The target was a pyridoxamine 5'-phosphate oxidase putative domain-containing protein from Actinomycetota.

Target sequence: MSVRIDPTQVAGAVARRPFAYVITVSSDDGPHVRAVVAQWLGESFVARVGRRTTNNVEETGTATIVWPPLSVGERRHEYDDHTVIADCSAKCRDNGDSHELTAKPKGAVWHRPAK

Starting nanobody, numbered sequentially rather than by an antibody scheme: QVQLQESGGGLVQAGGSLRLSCAASGRTSSLRSVGWFRQAPGKEREFVAAVSLRGGRTYYADSVKGRFTISRDNAKNTVFLQMNSLKPEDTAVYYCAGPDEYGNVRLAESYDYWGKGTQVTVSS

The predicted pose of the binder on its target:
């Protein structure tokens, strides 16, 4: 069973998670998945992404961020064995060779571990 | 900074055609897309069409698909909206717009630069 996380509390929920996956979609293709380090800045997560993520965000204005559970040896608290999934509104900017995603959580959950 | 200027509006009979132009000046290399929006009297502004300037992908509102075509002149910083089979309900002020960032091209809030608009009037 998934447990809801208030969007304003997602940054705290993932503060100990070292990396995430960014998932974006387009109308023509399946999902695109990219590993990132997502950093909280003010009201949004920021991450370095590529052209496919940017193109998908141009179409949809959305991204989903998935933080895997902490490694077994790092688990200390309830939900450390859960995946965090946040559905976000998203924008990207292009700075020459680099692309930067800005993603604001709109809904999020602690997703129960696989068995 | 980017400045956008629309042209090509006017009066046309139903069933007719018009071609709108959106000319960009200033720091045009920063434009990532151009969108067209329209606003009729007493109505909210609505999305019409957009083109991504990287890769050329186009987007259309359902109400204009098959009648309107958005395109760009690769040699110039100009985007065109070819409007065919015009109807009285297409009557509106048409605005072109450009964003600072990549976001949802169908949403007006994704756009940072706006032209002053050009009137299109379709009579029966």
């Amino acid at each position: 069973m998934s447990v809801r996380i208030d969007p304003t509390q997602v940054a705290g929920a993932v503060a100990r998670r070292p990396f995430a996956y960014v998932i974006t979609v387009s109308s023509d293709d399946g999902p695109h998945v990219r590993a990132v380090v997502a950093q909280w800045l003010g009201e949004s997560f920021v991450a370095r992404v590529g052209r496919r993520t940017t193109n998908n965000v141009e179409e949809t204005g959305t991204a989903t961020i998935v933080w895997p559970p902490l490694s077994v040896g790092e688990r200390r608290h309830e939900y450390d064995d859960h995946t965090v999934i946040a559905d976000c509104s998203a924008k990207c900017r292009d700075n020459g060779d680099s692309h930067e995603l800005t993603a604001k959580p709109k809904g999020a959950v602690w997703h129960r571990p696989a068995k | 900074q980017v400045q956008l200027q629309e042209s090509g509006g006017g009066l046309v009979q139903a069933g007719g055609s018009l071609r709108l132009s959106c000319a960009a000046s200033g720091r045009t290399s920063s434009l990532r897309s151009v969108g067209w929006f329209r606003q009729a009297p007493g109505k909210e502004r609505e999305f019409v069409a957009a083109v991504s300037l990287r890769g050329g992908r186009t987007y259309y509102a359902d109400s204009v698909k098959g009648r309107f075509t958005i395109s760009r002149d690769n040699a110039k910083n100009t985007v065109f909206l070819q409007m065919n089979s015009l109807k009285p309900e297409d009557t509106a002020v048409y605005y072109c717009a450009g964003p600072d960032e990549y976001g949802n091209v169908r949403l007006a809030e994704s756009y940072d630069y706006w032209g002053k608009g050009t009137q299109v009037t379709v009579s029966s």

All structures and effects on binding were computed predictions, not measurements.

The first step was S33G+S52N. The binder's S33, in CDR1, had only grazed target E58, while S52, in CDR2, had hydrogen-bonded to it. The predicted effect on binding was negative, and the starting design remained the template, the best design so far. The variant could not be placed reliably on the target. Asparagine may have been too long to reproduce the serine's bond, or glycine may have loosened CDR1.

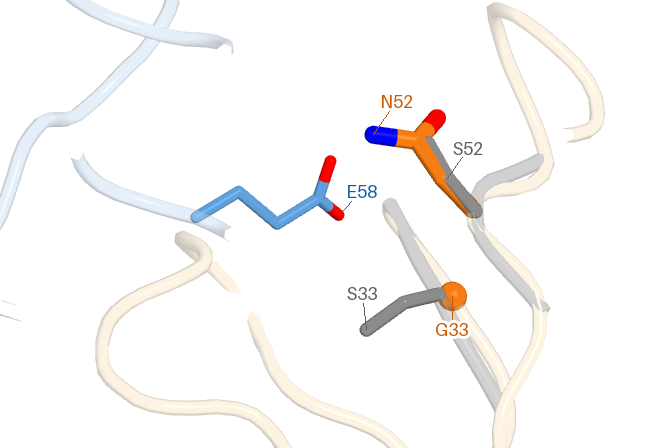
S33G+S52N laid onto the earlier pose near target E58, with old side chains in gray, new ones in orange and target residues in blue. Each close-up shows one of several predicted models, with close polar atoms joined by dashes; the text counts only contacts that most of the models share.

E101Q+N104R altered CDR3, where E101 had rested against target K91 and N104 had lain against target T60, hydrogen-bonding to its backbone. With these mutations, the binder was predicted to bind less readily. No dependable complex emerged. Both changes made the loop more positive, plausibly a disadvantage beside a lysine.

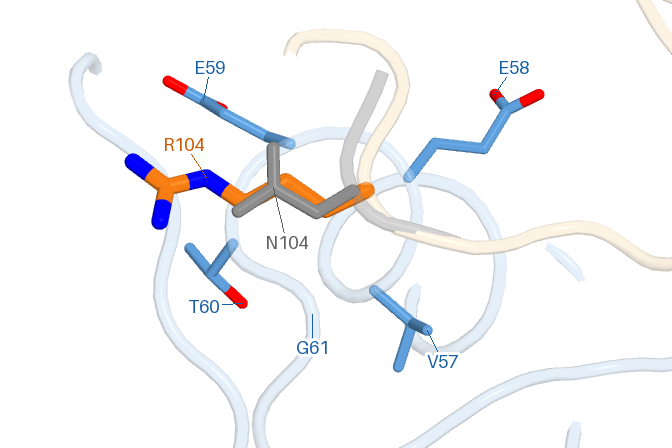
N104R beside target residues V57 through G61.

R32S+G103M involved CDR1 and CDR3. R32 had formed a salt bridge with target D94 and a hydrogen bond to its backbone; G103 had brushed target V57, E58 and A90. Predicted binding deteriorated sharply, and the binder's placement became uncertain. The lost charge pair or crowding by methionine could each have been responsible.

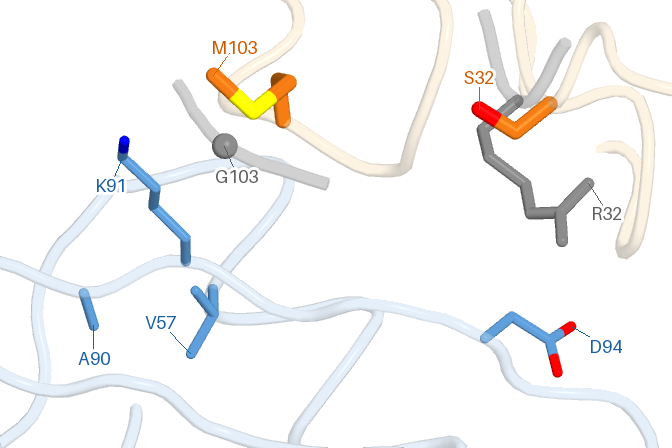
R32S+G103M with target V57, A90, K91 and D94.

G103E changed only the glycine, at its light contact with target V57, E58 and A90. The computed effect on binding was strongly negative. There was no trustworthy structure to inspect, but a long acidic side chain would probably have been cramped here and repelled by target E58.

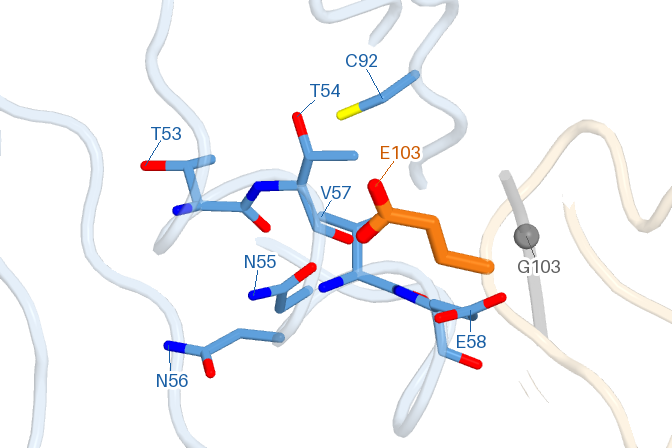
G103E laid onto the earlier pose, with target T53 through E58 and C92.

G103A gave the same glycine, next to target V57, E58 and A90, a methyl group. The binder was now predicted to bind more readily, and this variant became the template. A103 made only glancing contact with target V57, E58 and K91, but binder E101 gained a salt bridge to target K91, and binder Y102 came to rest against target R93. Alanine restricts the backbone while adding little bulk, so it may have steadied the loop for its neighbors in a space unsuited to glutamate or methionine.

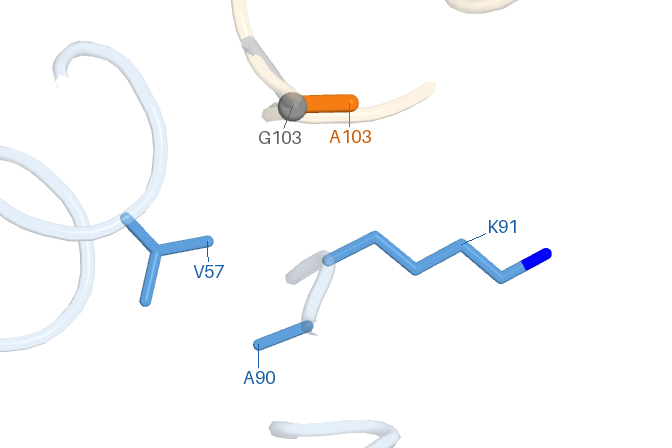
G103A with target V57, A90 and K91.

Y102M replaced a CDR3 tyrosine that had nestled among target T54, E58, C92, R93 and D94, with a main-chain hydrogen bond to the backbone of C92 and a further hydrogen bond to D94. Modelled binding deteriorated greatly, leaving no well-defined complex. Flexible methionine presumably could replace neither the broad face of the ring nor its hydroxyl.

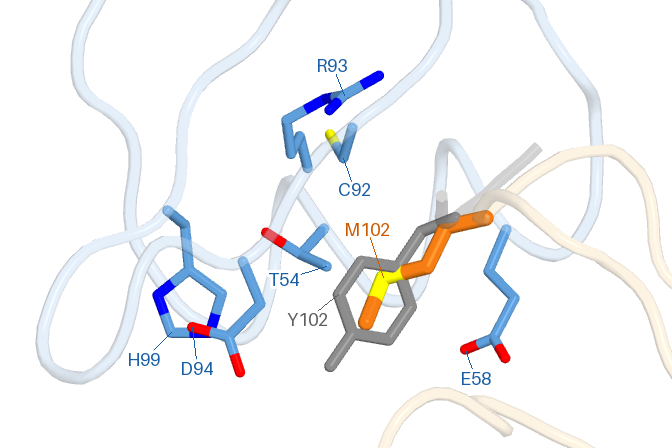
Y102M among target T54, E58, C92, R93, D94 and H99.

R32D+S52R reversed the charge of the CDR1 residue paired with target D94 and enlarged the CDR2 serine bonded to target E58. The predicted effect was severely negative, and no binding mode could be assigned. Aspartate probably faced repulsion from D94. Arginine complemented E58 in charge, but may not have fitted where a serine had sufficed.

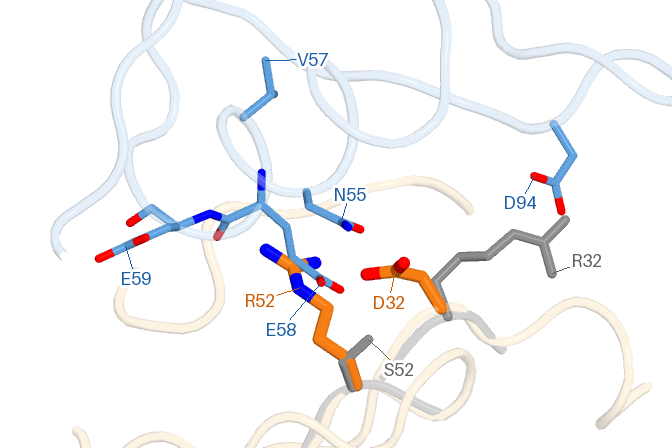
R32D+S52R laid onto the earlier pose, with target N55, V57, E58, E59 and D94.

The next step was R57S+Y102R. In CDR2, R57 had hydrogen-bonded to target S27 and formed salt bridges with D28 and E59, while Y102 had spanned the target's helix at T54 and E58 and its strand at C92 to D94. So altered, the binder was expected to bind far less readily. Its position was unresolved. Serine likely left the acidic patch without a partner, and arginine may have been a poor substitute for the ring.

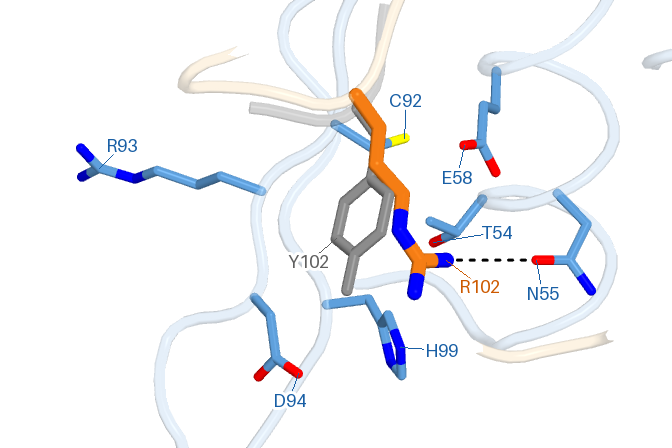
Y102R with target T54, N55, E58, C92, R93, D94 and H99.

E101F+Y102L put hydrophobic side chains at adjacent CDR3 positions, where E101 had paired with target K91 and Y102 had hydrogen-bonded to target C92 and D94. Computed binding fell steeply, with no credible arrangement of the two proteins. Greater hydrophobicity apparently could not make up for the charge, shape and hydrogen bonding matched to this polar strand.

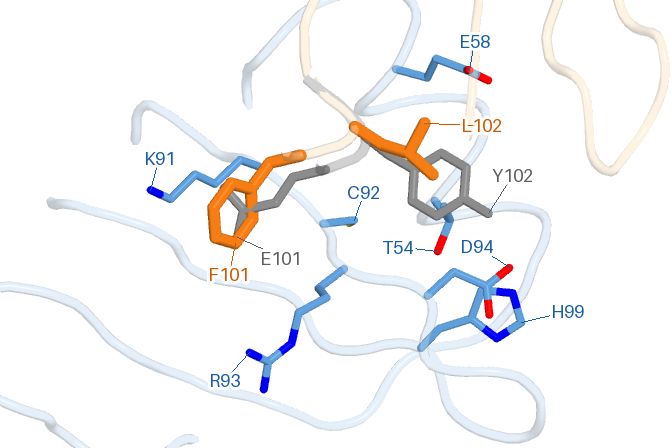
E101F+Y102L with target T54, E58, K91 through D94 and H99.

G55F+Y59F introduced phenylalanines into CDR2. G55 had made no lasting contact with the target, and Y59 had leaned on target E59. The predicted effect on binding was strongly positive, and both mutations entered the template. F55 lay across R51, T54 and N55 of the target helix, while F59 kept the contact with E59. An aromatic ring can cover the aliphatic parts of polar side chains, and this added surface was the likelier source of the gain, although neither mutation was tested alone.

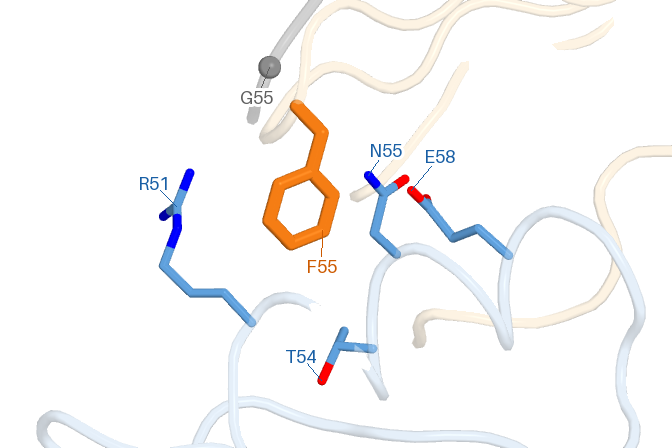
G55F with target R51, T54, N55 and E58.

R32T+R57G replaced the binder arginines that had reached target D94 on one side and target S27, D28 and E59 on the other. Carrying this pair, the binder was predicted to bind much less readily. It shifted on the target, and neither new residue held a persistent contact. Binder R54 also moved away from the like charge of target R51, but any relief was apparently small beside the loss of the salt bridges.

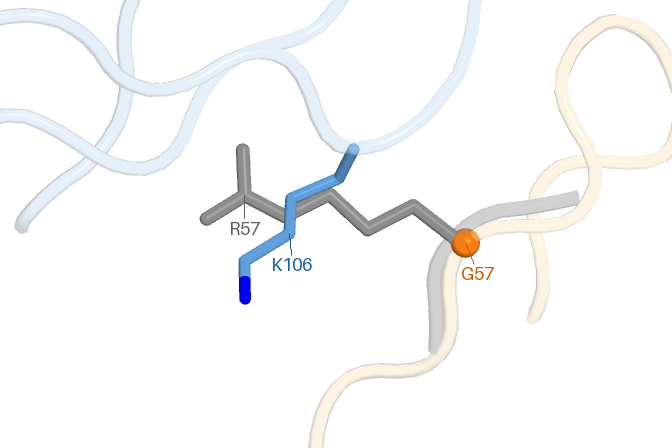
R57G with target K106, the old binder laid onto the new pose.

R54W+R106D exchanged another pair of arginines. R54, in CDR2, had formed a salt bridge with target D94 while lying close to target R51; R106, in CDR3, had had no regular partner on the target. Predicted binding deteriorated markedly, and the complex could not be modelled with confidence. Tryptophan may have cost a useful charge pair, though an indirect effect of the charge reversal at 106 could not be excluded.

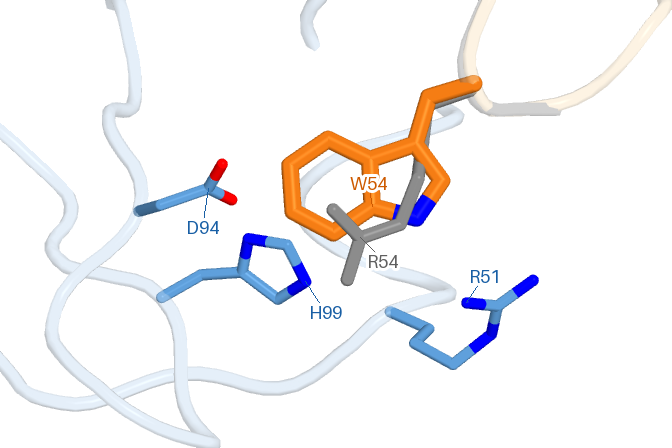
R54W laid onto the earlier pose, with target R51, D94 and H99.

In S52E+R57L, both within CDR2, the serine had bonded to target E58 and the arginine to target S27, D28 and E59. The modelled effect was heavily negative, and no reliable orientation was found. Adding an acid and removing a base probably set the loop at odds with this acidic face.

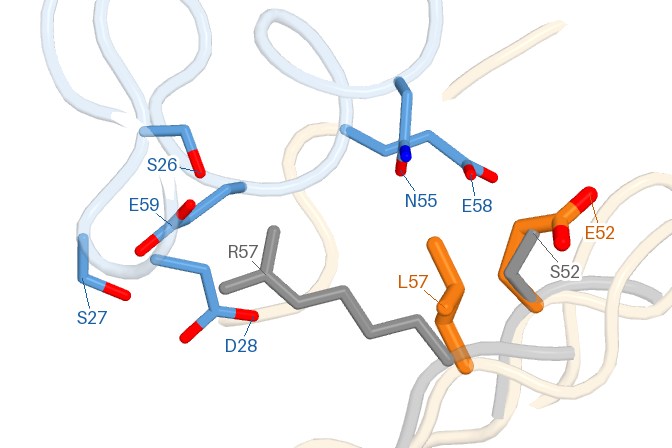
S52E+R57L laid onto the earlier pose, with target S26, S27, D28, N55, E58 and E59.

R54G removed only the CDR2 side chain that had paired with target D94 near target R51. The binder was then predicted to bind far less readily. Its pose changed, and G54 found no stable contact. Binder R32 lost its salt bridge to target D94 and settled against K91, while binder F55 slid from target R51 and N55 toward E58 and C92. Despite the nearby positive charge, R54 seemed to help hold this template in register, although the flexibility of glycine may also have contributed.

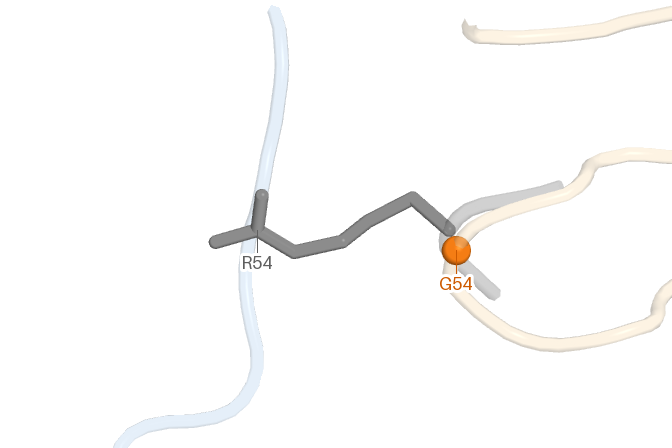
R54G, with the old binder laid onto the new pose and no target residues drawn.

R32V+F55Q altered the CDR1 partner of target D94 and the CDR2 ring that had covered target R51, T54 and N55. Computed binding deteriorated. V32 only skimmed target E58 and D94, and Q55 retained R51 and N55 but not T54. Binder R57 traded its hydrogen bond to target S27 for one to the backbone of N55, and binder R54 was no longer close to target R51. The missing salt bridge and reduced coverage of the helix were both plausible causes.

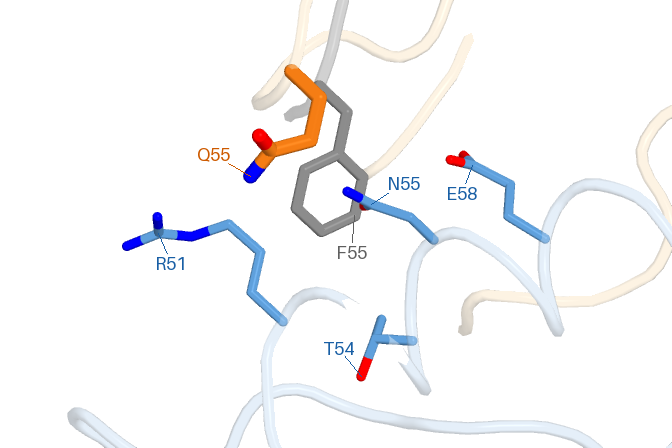
F55Q with target R51, T54, N55 and E58.

Y102Q substituted an amide for the CDR3 ring, which in this template had touched target H99 as well as T54, E58, C92, R93 and D94. The predicted effect was strongly negative, with no convincing placement of the binder. Glutamine can form hydrogen bonds, so the result suggested that polarity alone was insufficient without the shape and reach of tyrosine.

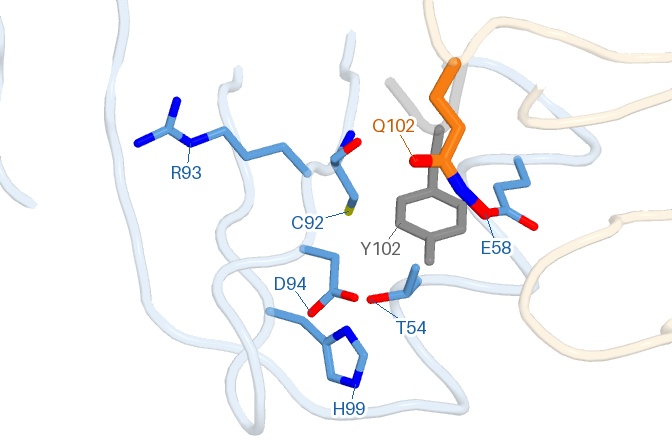
Y102Q among target T54, E58, C92, R93, D94 and H99.

D100T+N104Y also lay in CDR3. D100 had had no consistent contact with the target, whereas N104 had rested on the target loop at T60 and G61 and hydrogen-bonded to the backbone of T60. Predicted binding improved, and the pair was carried into the template. Y104 gave up that hydrogen bond but extended over target E59, T60 and G61, while T100 remained without a steady partner. Broader packing may have explained the gain, but removing the aspartate could also have helped, through loop shape or overall charge.

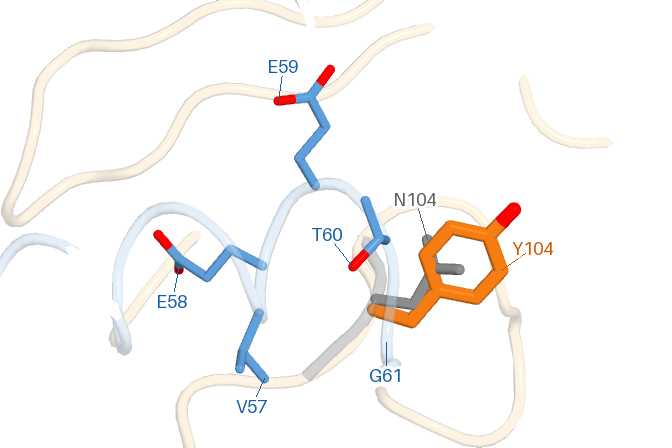
N104Y beside target V57, E58, E59, T60 and G61.

Y102Q was then made in the updated template, where the tyrosine had kept its place between the target's helix and strand and its hydrogen bonds to C92 and D94. The binder was again expected to bind far less readily, and its contacts could not be established. The new ring at 104 evidently did not compensate for the one removed at 102.

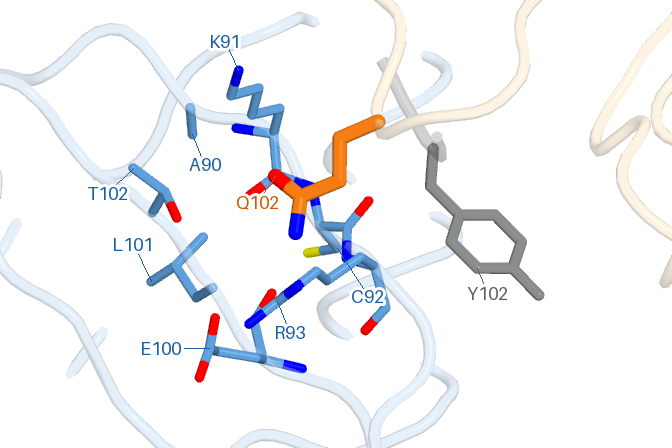
Y102Q laid onto the earlier pose, with target A90 through R93 and E100 through T102.

Y104H put a smaller, more polar ring where the CDR3 tyrosine had covered target E59, T60 and G61. Predicted binding remained comparable, and the template kept Y104. H104 lay against T60 and G61 and hydrogen-bonded to the target backbone at E59 and T60. These bonds may have offset the reduction in packing.

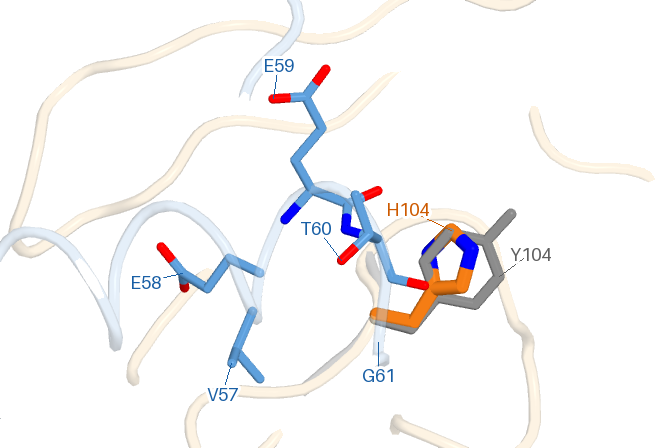
Y104H beside target residues V57 through G61.

The best design overall carried G55F+Y59F+D100T+G103A+N104Y. It had a confidently modelled interface and was predicted to bind far better than the starting nanobody.

Final sequence: QVQLQESGGGLVQAGGSLRLSCAASGRTSSLRSVGWFRQAPGKEREFVAAVSLRFGRTFYADSVKGRFTISRDNAKNTVFLQMNSLKPEDTAVYYCAGPTEYAYVRLAESYDYWGKGTQVTVSS

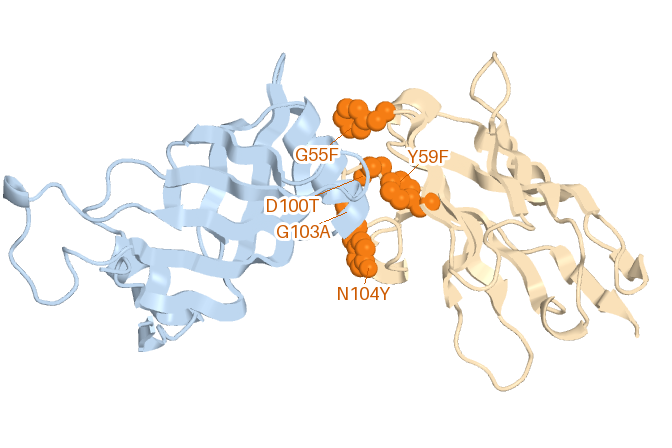
The whole final complex, with the target in pale blue, the binder in pale orange and side chains that differ from the start as orange spheres.

Taken together, the predictions favored aromatic rings laid over the target's helix and its neighboring strand and loop, surrounded by complementary charges. Tyrosine at binder position 102 was the clearest preference, since every variant that replaced it fared far worse. Phenylalanine at 55, introduced together with F59, covered target R51, T54 and N55. Position 59 contacted target E59 as either tyrosine or phenylalanine, and position 104 was served about equally by tyrosine or histidine. At 103, alanine was preferred to glycine.

Around these residues, the favored designs kept binder R57 against target D28 and E59, binder R32 against target D94, and binder E101 against target K91. The binder's small S52 and the backbone of its V105 hydrogen-bonded to target E58. Support for R32, S52, R57 and E101 came from contacts and paired mutations only, and V105 was never varied. Arginine was also favored at 54, although in the final model it remained near target R51 without its earlier salt bridge. The predictions argued against long or acidic side chains at 103, nonaromatic replacements at 102, new acids facing target E58 or D94, and removal of the interface arginines of CDR1 and CDR2.